The target is a C-type lectin domain-containing protein from Mesorhabditis belari.

Target sequence: MEENAEVERKLSSEIFELKTELTTKATELRAQIEFEKENKTGEIAKLLPNSNRTTTWNLDGWLYLGKTGSWYKAFDQKMTFDEAVAYCGSRQSHLATIHSQEENNFVQKVAKSVNSFDFFWIGLKRNPNKENVFEWMDGSPVDFTNWKPGEPDSNTHAFVRSST

Starting minibinder sequence: QPLKTIEIVGFGFYDDRDDRDDRDDRDDNHIYFMSEEAMKRYFIPDTPEMRARGRRGMRIYRALERDPEFRKLSFDEEMEIAYDVLRATQ

Folding the sequences together gives this model.
């Protein structure tokens, strides 16, 4: 019993030290990002951790997912699908594509960060010239499907819900 | 390496309740689809007036969502009822 308690205390101490070290590293990285932001905007991504961890960063309303190396933003402005495509294009961006359950969950989390709408467009749409073919607007492969059972049926444009 | 930016854009019914917290803890992260006809039918202009009407309509709609028979509806049937509720709050 005393041996088990000693092992638990040692493990707890090691965990605490690791958490402290990670917190310190994150603080240092954040300071480096802020410094580089003042000097050169286009180099910020070079300072962010490129890791397999589910790491998120908030920079001017953008949310970062380390696993995909991408920044995501939900816009608090109501648009048709075609308006959303044009808007994203004008910003050198595109509607979200989703290629894993982790990305699906993150995109939903991003949508929930905006309190104005229930539904948010994503970049999946039925090809008008190929029966029953859906395409990501960026041309990436449709390698992940988490479609509501019974979907798409005859429907054509994909979205995520921010609420239930 | 260049930054990758991806955006999502809102379109659908208003949900401006301040308490979006505990009713959304279902792990239902499905991707949904909408027809072009439904997009035309249910696209509601984003104006202060329509947002105010939507708040009242969503309270009624959420009361309906607690009914197990309502939860059996298809998405298109659900949207039709949501639109009817919005009209009734005029």
């Amino acid at each position: 019993m005393e041996e088990n308690a000693e092992v638990e205390r040692k493990l707890s101490s090691e965990i605490f030290e690791l958490k402290t070290e990670l917190t310190t590293k994150a603080t240092e990285l954040r300071a480096q990002i802020e410094f580089e932001k003042e000097n050169k905007t286009g180099e910020i991504a070079k300072l962010l951790p490129n890791s397999n961890r589910t790491t998120t960063w908030n920079l001017d309303g953008w949310l970062y997912l380390g696993k995909t190396g991408s920044w995501y933003k939900a816009f608090d402005q109501k648009m048709t699908f075609d308006e959303a495509v044009a808007y994203c294009g004008s910003r050198q961006s595109h509607l979200a594509t989703i290629h894993s359950q982790e990305e699906n969950n993150f995109v939903q989390k991003v949508a929930k960060s905006v309190n104005s709408f229930d539904f948010f467009w994503i970049g999946l749409k039925r090809n008008p010239n190929k029966e029953n073919v859906f395409e990501w607007m960026d041309g990436s492969p449709v390698d992940f499907t988490n479609w509501k059972p019974g979907e798409p049926d005859s429907n054509t444009h994909a979205f995520v819900r921010s609420s239930t | 390496q260049p930054l990758k930016t991806i955006e999502i854009v809102g379109f659908g019914f208003y949900d401006d309740r301040d308490d979006r917290d505990d009713r959304d803890d279902r792990d239902d992260n499905h991707i949904y689809f909408m027809s072009e006809e439904a997009m035309k039918r249910y696209f509601i202009p984003d104006t202060p007036e329509m947002r105010a009407r939507g708040r009242r309509g969503m309270r009624i709609y959420r009361a309906l969502e607690r009914d197990p028979e309502f939860r059996k509806l298809s998405f298109d049937e659900e949207m039709e009822i949501a639109y009817d509720v919005l009209r009734a709050t005029q």

All structures and binding outcomes described here are computed predictions rather than measurements.

The first round mutates binder Phe11 to Leu. This loop residue lies against target Phe119, Phe120, Trp121 and Phe159, and forms a backbone hydrogen bond with Phe119. As a result of the mutation, predicted affinity decreases, and the starting design remains the parent, the best design so far on which each round builds. The variant cannot be placed reliably on the target. Leucine probably fits this aromatic cluster less well than a flat phenyl ring.

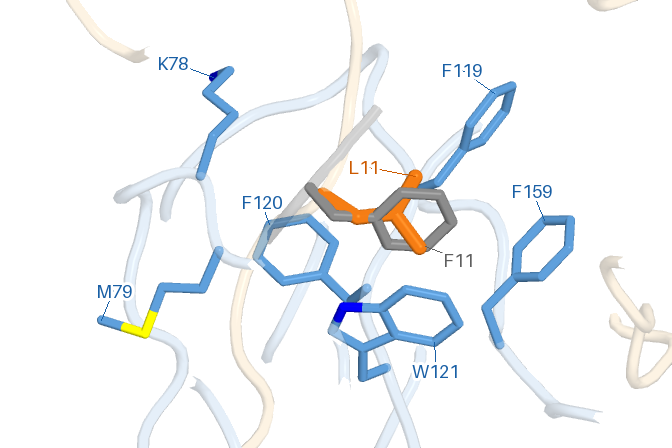
Binder Phe11 to Leu, with the old side chain gray, the new one orange, and target residues including Phe119, Trp121 and Phe159 blue. Dashes in these pictures mark polar contacts in a single prediction; a bond that most other predictions lack is treated as absent in the text.

Round two changes binder Phe13, a loop residue that touches target Phe119 and bonds to the backbone of target Asp118, to Leu. Relative to the parent, the mutation is predicted to be neutral for binding, and it is not kept. Leu13 only grazes Asp118, suggesting that the original contacts contribute little.

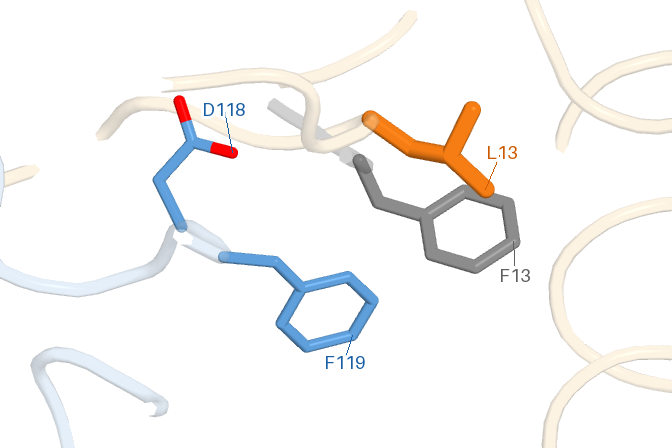
Binder Phe13 to Leu, beside target Asp118 and Phe119.

Round three combines binder Ile6 to Gln, Phe13 to Tyr and Phe33 to His. Ile6, in the first strand, rests on target Ser70, Tyr72, His94 and Ala96. Phe13 meets target Asp118 and Phe119, while Phe33, in the second strand, sits among target Leu124, Phe134, Trp147 and Pro152. For this combination, predicted binding is far lower, and the parent stands. No dependable binding mode emerges. Added polarity at two largely hydrophobic sites is a plausible cause, though no mutation is isolated.

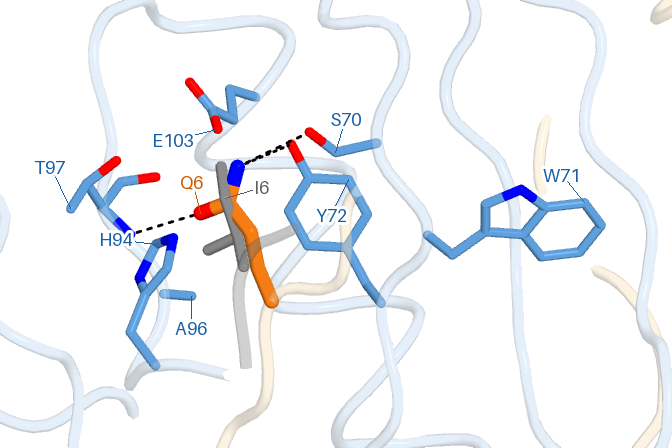
Binder Ile6 to Gln, near target Ser70, Tyr72, His94 and Ala96.

Round four introduces binder Thr5 to Tyr, Ile44 to Met and Glu80 to Asp. Thr5, in the first strand, touches target Trp62 and hydrogen bonds to target Ser93. The loop backbone at Ile44 bonds to target Lys78, and helical Glu80 has no lasting contact. As far as predicted binding goes, the combination is strongly beneficial, and all three mutations enter the new parent.

Tyr5 lies against target Trp62, Trp71 and Ser93 and pairs with the backbone of target His94. Met44 only brushes Lys78, and Asp80 makes no stable contact. Elsewhere, binder Val9 gains target Phe75 as binder Glu7 loses it, and binder Met34 gains target Trp121. Aromatic packing by Tyr5 is an attractive explanation, but the credit belongs to the set.

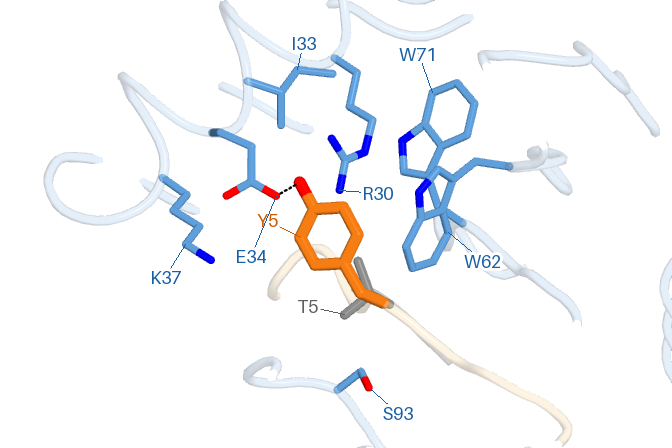
Binder Thr5 to Tyr, near target Trp62, Trp71 and Ser93.

Round five mutates binder Phe33 to Val, in the pocket lined by target Leu124, Phe134, Trp147 and Pro152. As a result, modelled affinity decreases sharply, and the mutation is discarded. Valine still touches most of the pocket but no longer reaches Leu124. The site seems to need filling by a large nonpolar side chain, which would also fit the earlier histidine variant.

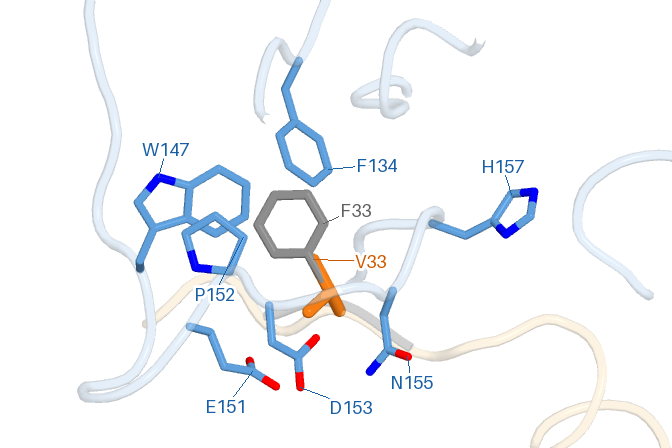
Binder Phe33 to Val, overlaid in the new pose, with target Phe134, Trp147 and Pro152.

Round six changes binder Gln1, which has no persistent target contact, to Lys. The mutation is expected to be neutral for binding relative to the parent, which is retained. Lys1 likewise finds no partner, so its charge probably matters little.

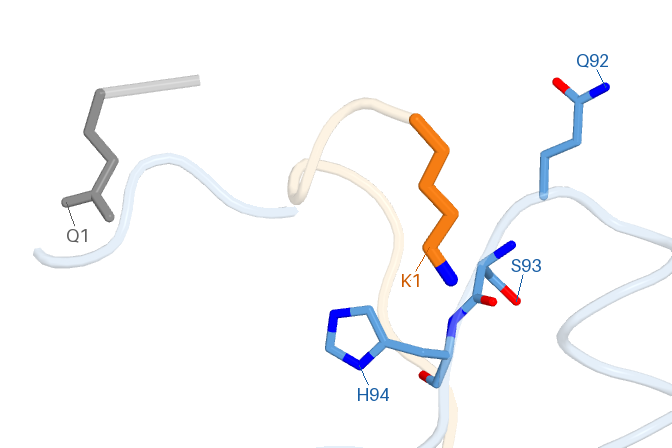
Binder Gln1 to Lys, overlaid in the new pose, with target Gln92, Ser93 and His94.

Round seven mutates binder Phe75, in the fourth helix, to Leu. The original ring rests on target Phe119 and Phe159. For this mutation, computed binding is much lower, and the parent stays. Leu75 keeps Phe159 but loses Phe119, and binder Met34 loses target Trp121. A new salt bridge from binder Glu78 to target Arg161 apparently cannot compensate. The phenyl ring probably matters because it spans both target rings.

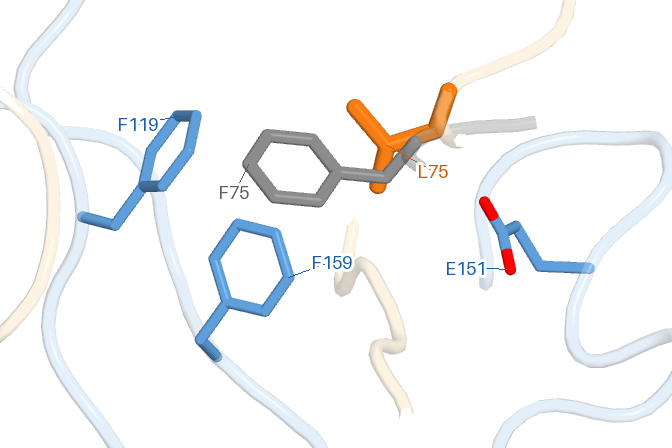
Binder Phe75 to Leu, beside target Phe119, Glu151 and Phe159.

Round eight changes binder Phe11, seated against target Phe119, Phe120, Trp121 and Phe159, to Asp. As far as predicted binding goes, this is severely detrimental, and it is not adopted. The variant has no well-defined position on the target. Aspartate removes the ring, as leucine does, and probably adds the cost of stripping water from a charge in a nonpolar site.

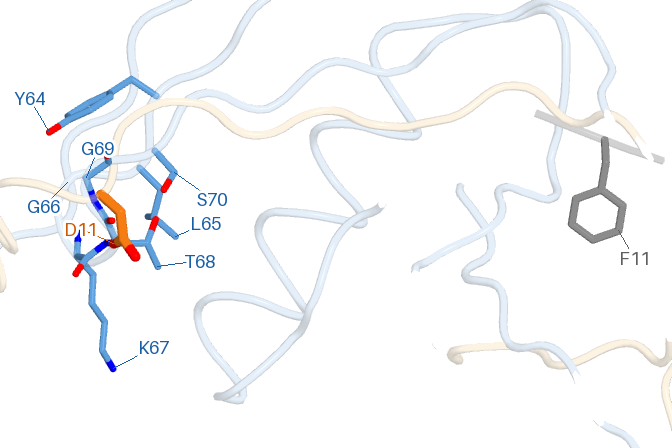
Binder Phe11 to Asp, superposed on the parent's pose, with target residues Tyr64 through Ser70.

Round nine combines binder Glu7 to Leu, Ile31 to Trp and Glu36 to Gln. Glu7, in the first strand, forms a salt bridge with target Arg91 and a hydrogen bond with target Ser93. Loop residue Ile31 nestles against target Ile98, Ile122 and Trp147, and helical Glu36 touches target His157 near the like-charged target Asp82. As a result of these mutations, predicted affinity falls steeply, leaving the parent unchanged. The complex is too uncertain to assign contacts. Losing the salt bridge or crowding the Ile31 site could each outweigh any relief of charge repulsion.

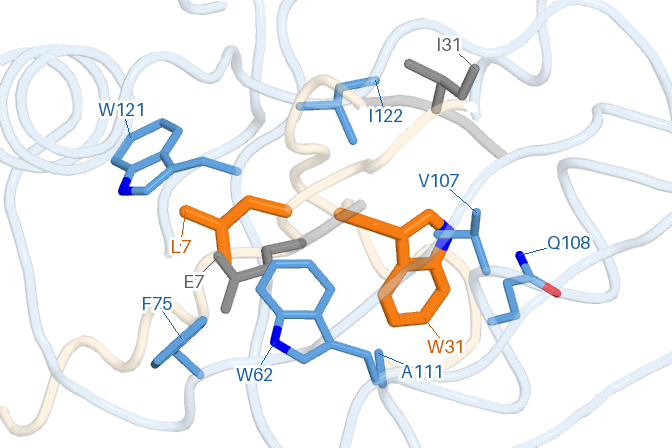
Binder Glu7 to Leu and Ile31 to Trp, with target residues including Trp62, Phe75, Trp121 and Ile122.

Round ten introduces binder Gln1 to Asn, Asp16 to Trp and Phe75 to Leu. Gln1 has no regular partner, loop residue Asp16 skims target Asn115, and Phe75 spans target Phe119 and Phe159. Relative to the parent, the set is predicted to be highly detrimental to binding, and it is dropped. None of the new residues holds a contact, and binder Tyr14 and Asp15 lose interactions with target Phe117 and Ser116, respectively. Given round seven, Leu75 could be enough to explain the decline.

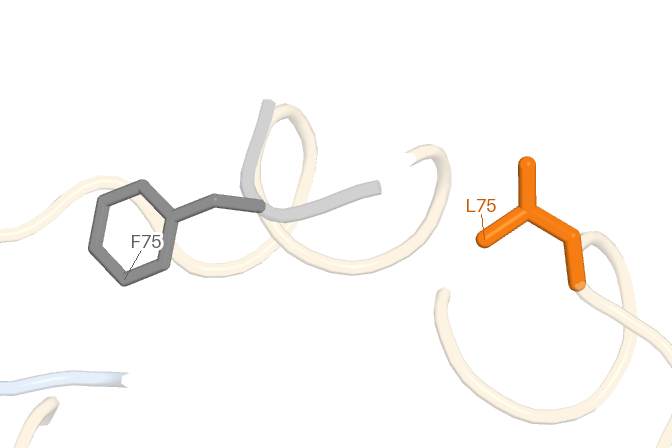
Binder Phe75 to Leu, overlaid in the new pose, with no target residue near enough to draw.

Round eleven joins binder Lys4 to Ser and Arg26 to Leu, both in loops, with Phe75 to Leu. Lys4 pairs with the backbone of target Trp71, Arg26 grazes target Thr164, and Phe75 covers target Phe119 and Phe159. For this set, modelled binding is far lower, so the parent is kept. No trustworthy arrangement of the complex results. Because Leu75 is unfavorable alone, little can be inferred about the other mutations.

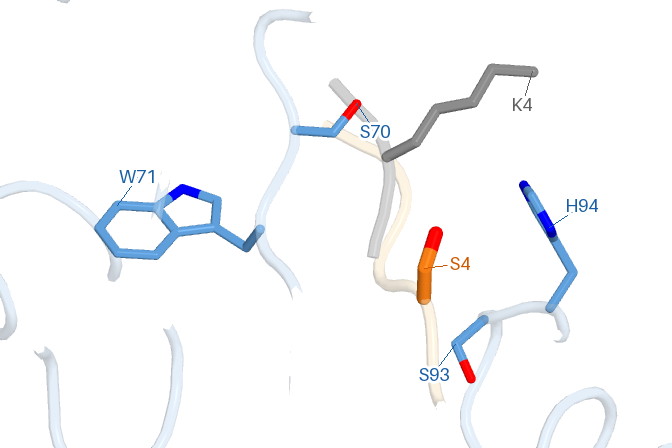
Binder Lys4 to Ser, superposed on the parent's pose, with target Ser70, Trp71, Ser93 and His94.

Round twelve mutates binder Gly10 to Leu. The glycine ends the first strand and bonds to the backbones of target Phe75 and Met79. As far as computed binding goes, the mutation is strongly detrimental, and it is set aside. Leu10 preserves those bonds and adds contacts with target Asp76, Asp118 and Phe120, yet binder Tyr5, Val9 and Tyr14 each lose some packing. The added bulk may shift the strand and the following loop, so more local contact need not mean a better fit.

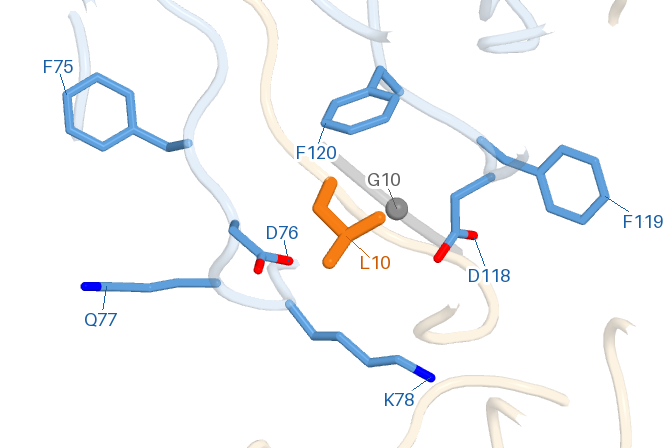
Binder Gly10 to Leu, among target Phe75, Asp76, Asp118 and Phe120.

Round thirteen changes binder Gln1, the unengaged terminal residue, to Ile. With this mutation, predicted affinity holds, and the parent is not replaced. Ile1 also makes no lasting contact, although binder Asn29 regains a contact with target Gln108. As with lysine, the position appears indifferent to side-chain chemistry.

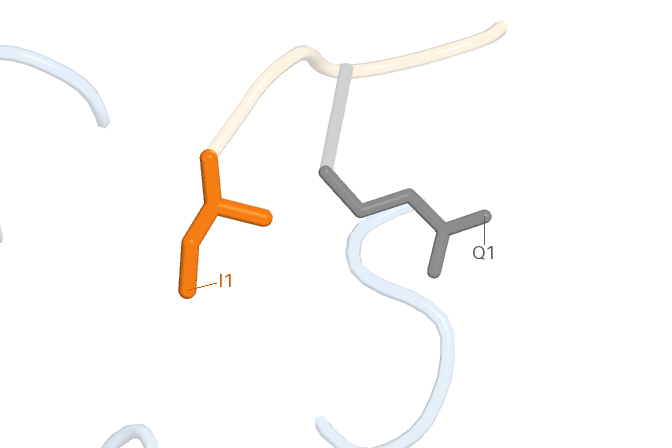
Binder Gln1 to Ile, overlaid in the new pose, with no target residue within drawing range.

Round fourteen combines binder Tyr5 to Trp, Phe11 to Tyr and Asp25 to Ala. Tyr5 contacts target Trp62, Trp71, Ser93 and His94, Phe11 occupies the target's aromatic cluster, and loop residue Asp25 forms a salt bridge with target Lys112. The combination is expected to be detrimental to binding relative to the parent, and it is not carried forward. Trp5 keeps only the tryptophan contacts, and Ala25 loses the salt bridge. Tyr11 retains its backbone bond but trades the cluster for target Lys78, perhaps because its hydroxyl is poorly accommodated. Any of these changes could contribute.

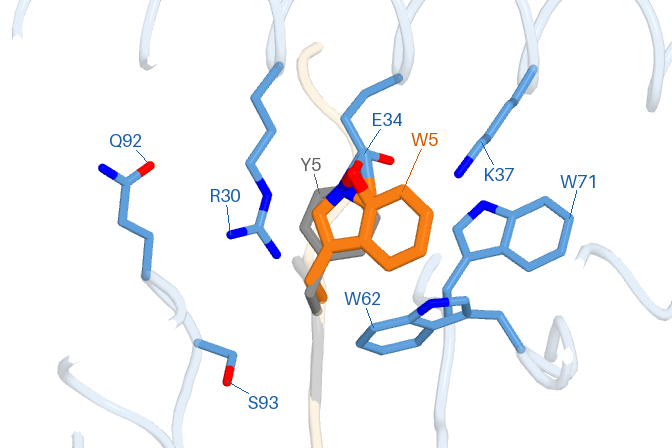
Binder Tyr5 to Trp, near target Trp62, Trp71 and Ser93.

Round fifteen mutates binder Leu3 to Pro. The leucine, in the loop before the first strand, lightly touches target Thr41, Ala45 and Gly69. For this mutation, predicted binding is higher, and the variant becomes the parent. Pro3 only brushes target Gly69 and Trp71, so contacts do not explain the gain. Proline may restrain the backbone leading into the strand.

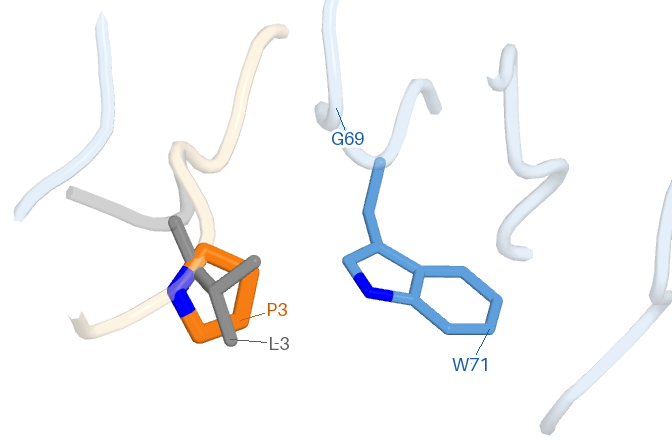
Binder Leu3 to Pro, overlaid in the new pose, with target Gly69 and Trp71.

The best design overall carries Leu3 to Pro, Thr5 to Tyr, Ile44 to Met and Glu80 to Asp. Its interface is modelled with confidence, and it is predicted to bind far better than the starting design.

Final sequence: QPPKYIEIVGFGFYDDRDDRDDRDDRDDNHIYFMSEEAMKRYFMPDTPEMRARGRRGMRIYRALERDPEFRKLSFDEEMDIAYDVLRATQ

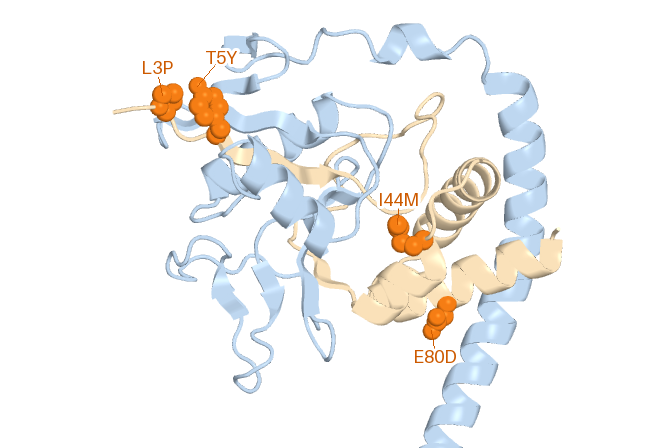
The final complex, with the target pale blue, the binder pale orange and the mutated side chains as orange spheres.

The predictions favor a binder whose two strands pair with the target's backbone, supported by well-fitted aromatic side chains. Single mutations give the clearest support for phenylalanine at three binder positions: 11, in the target's aromatic cluster; 33, reaching target Leu124; and 75, across target Phe119 and Phe159. They also favor glycine at binder position 10 and proline at 3. Evidence from combined mutations is less direct, but points to binder Tyr5 against target Trp62 and Trp71, isoleucine at binder positions 6 and 31, and binder Glu7 opposite target Arg91.

Binder positions 1 and 13 tolerate the single mutations tried, without predicted benefit. The changes to avoid are shrinking the aromatic anchors, placing polar or charged groups in hydrophobic sites, and adding bulk where the first strand ends close against the target.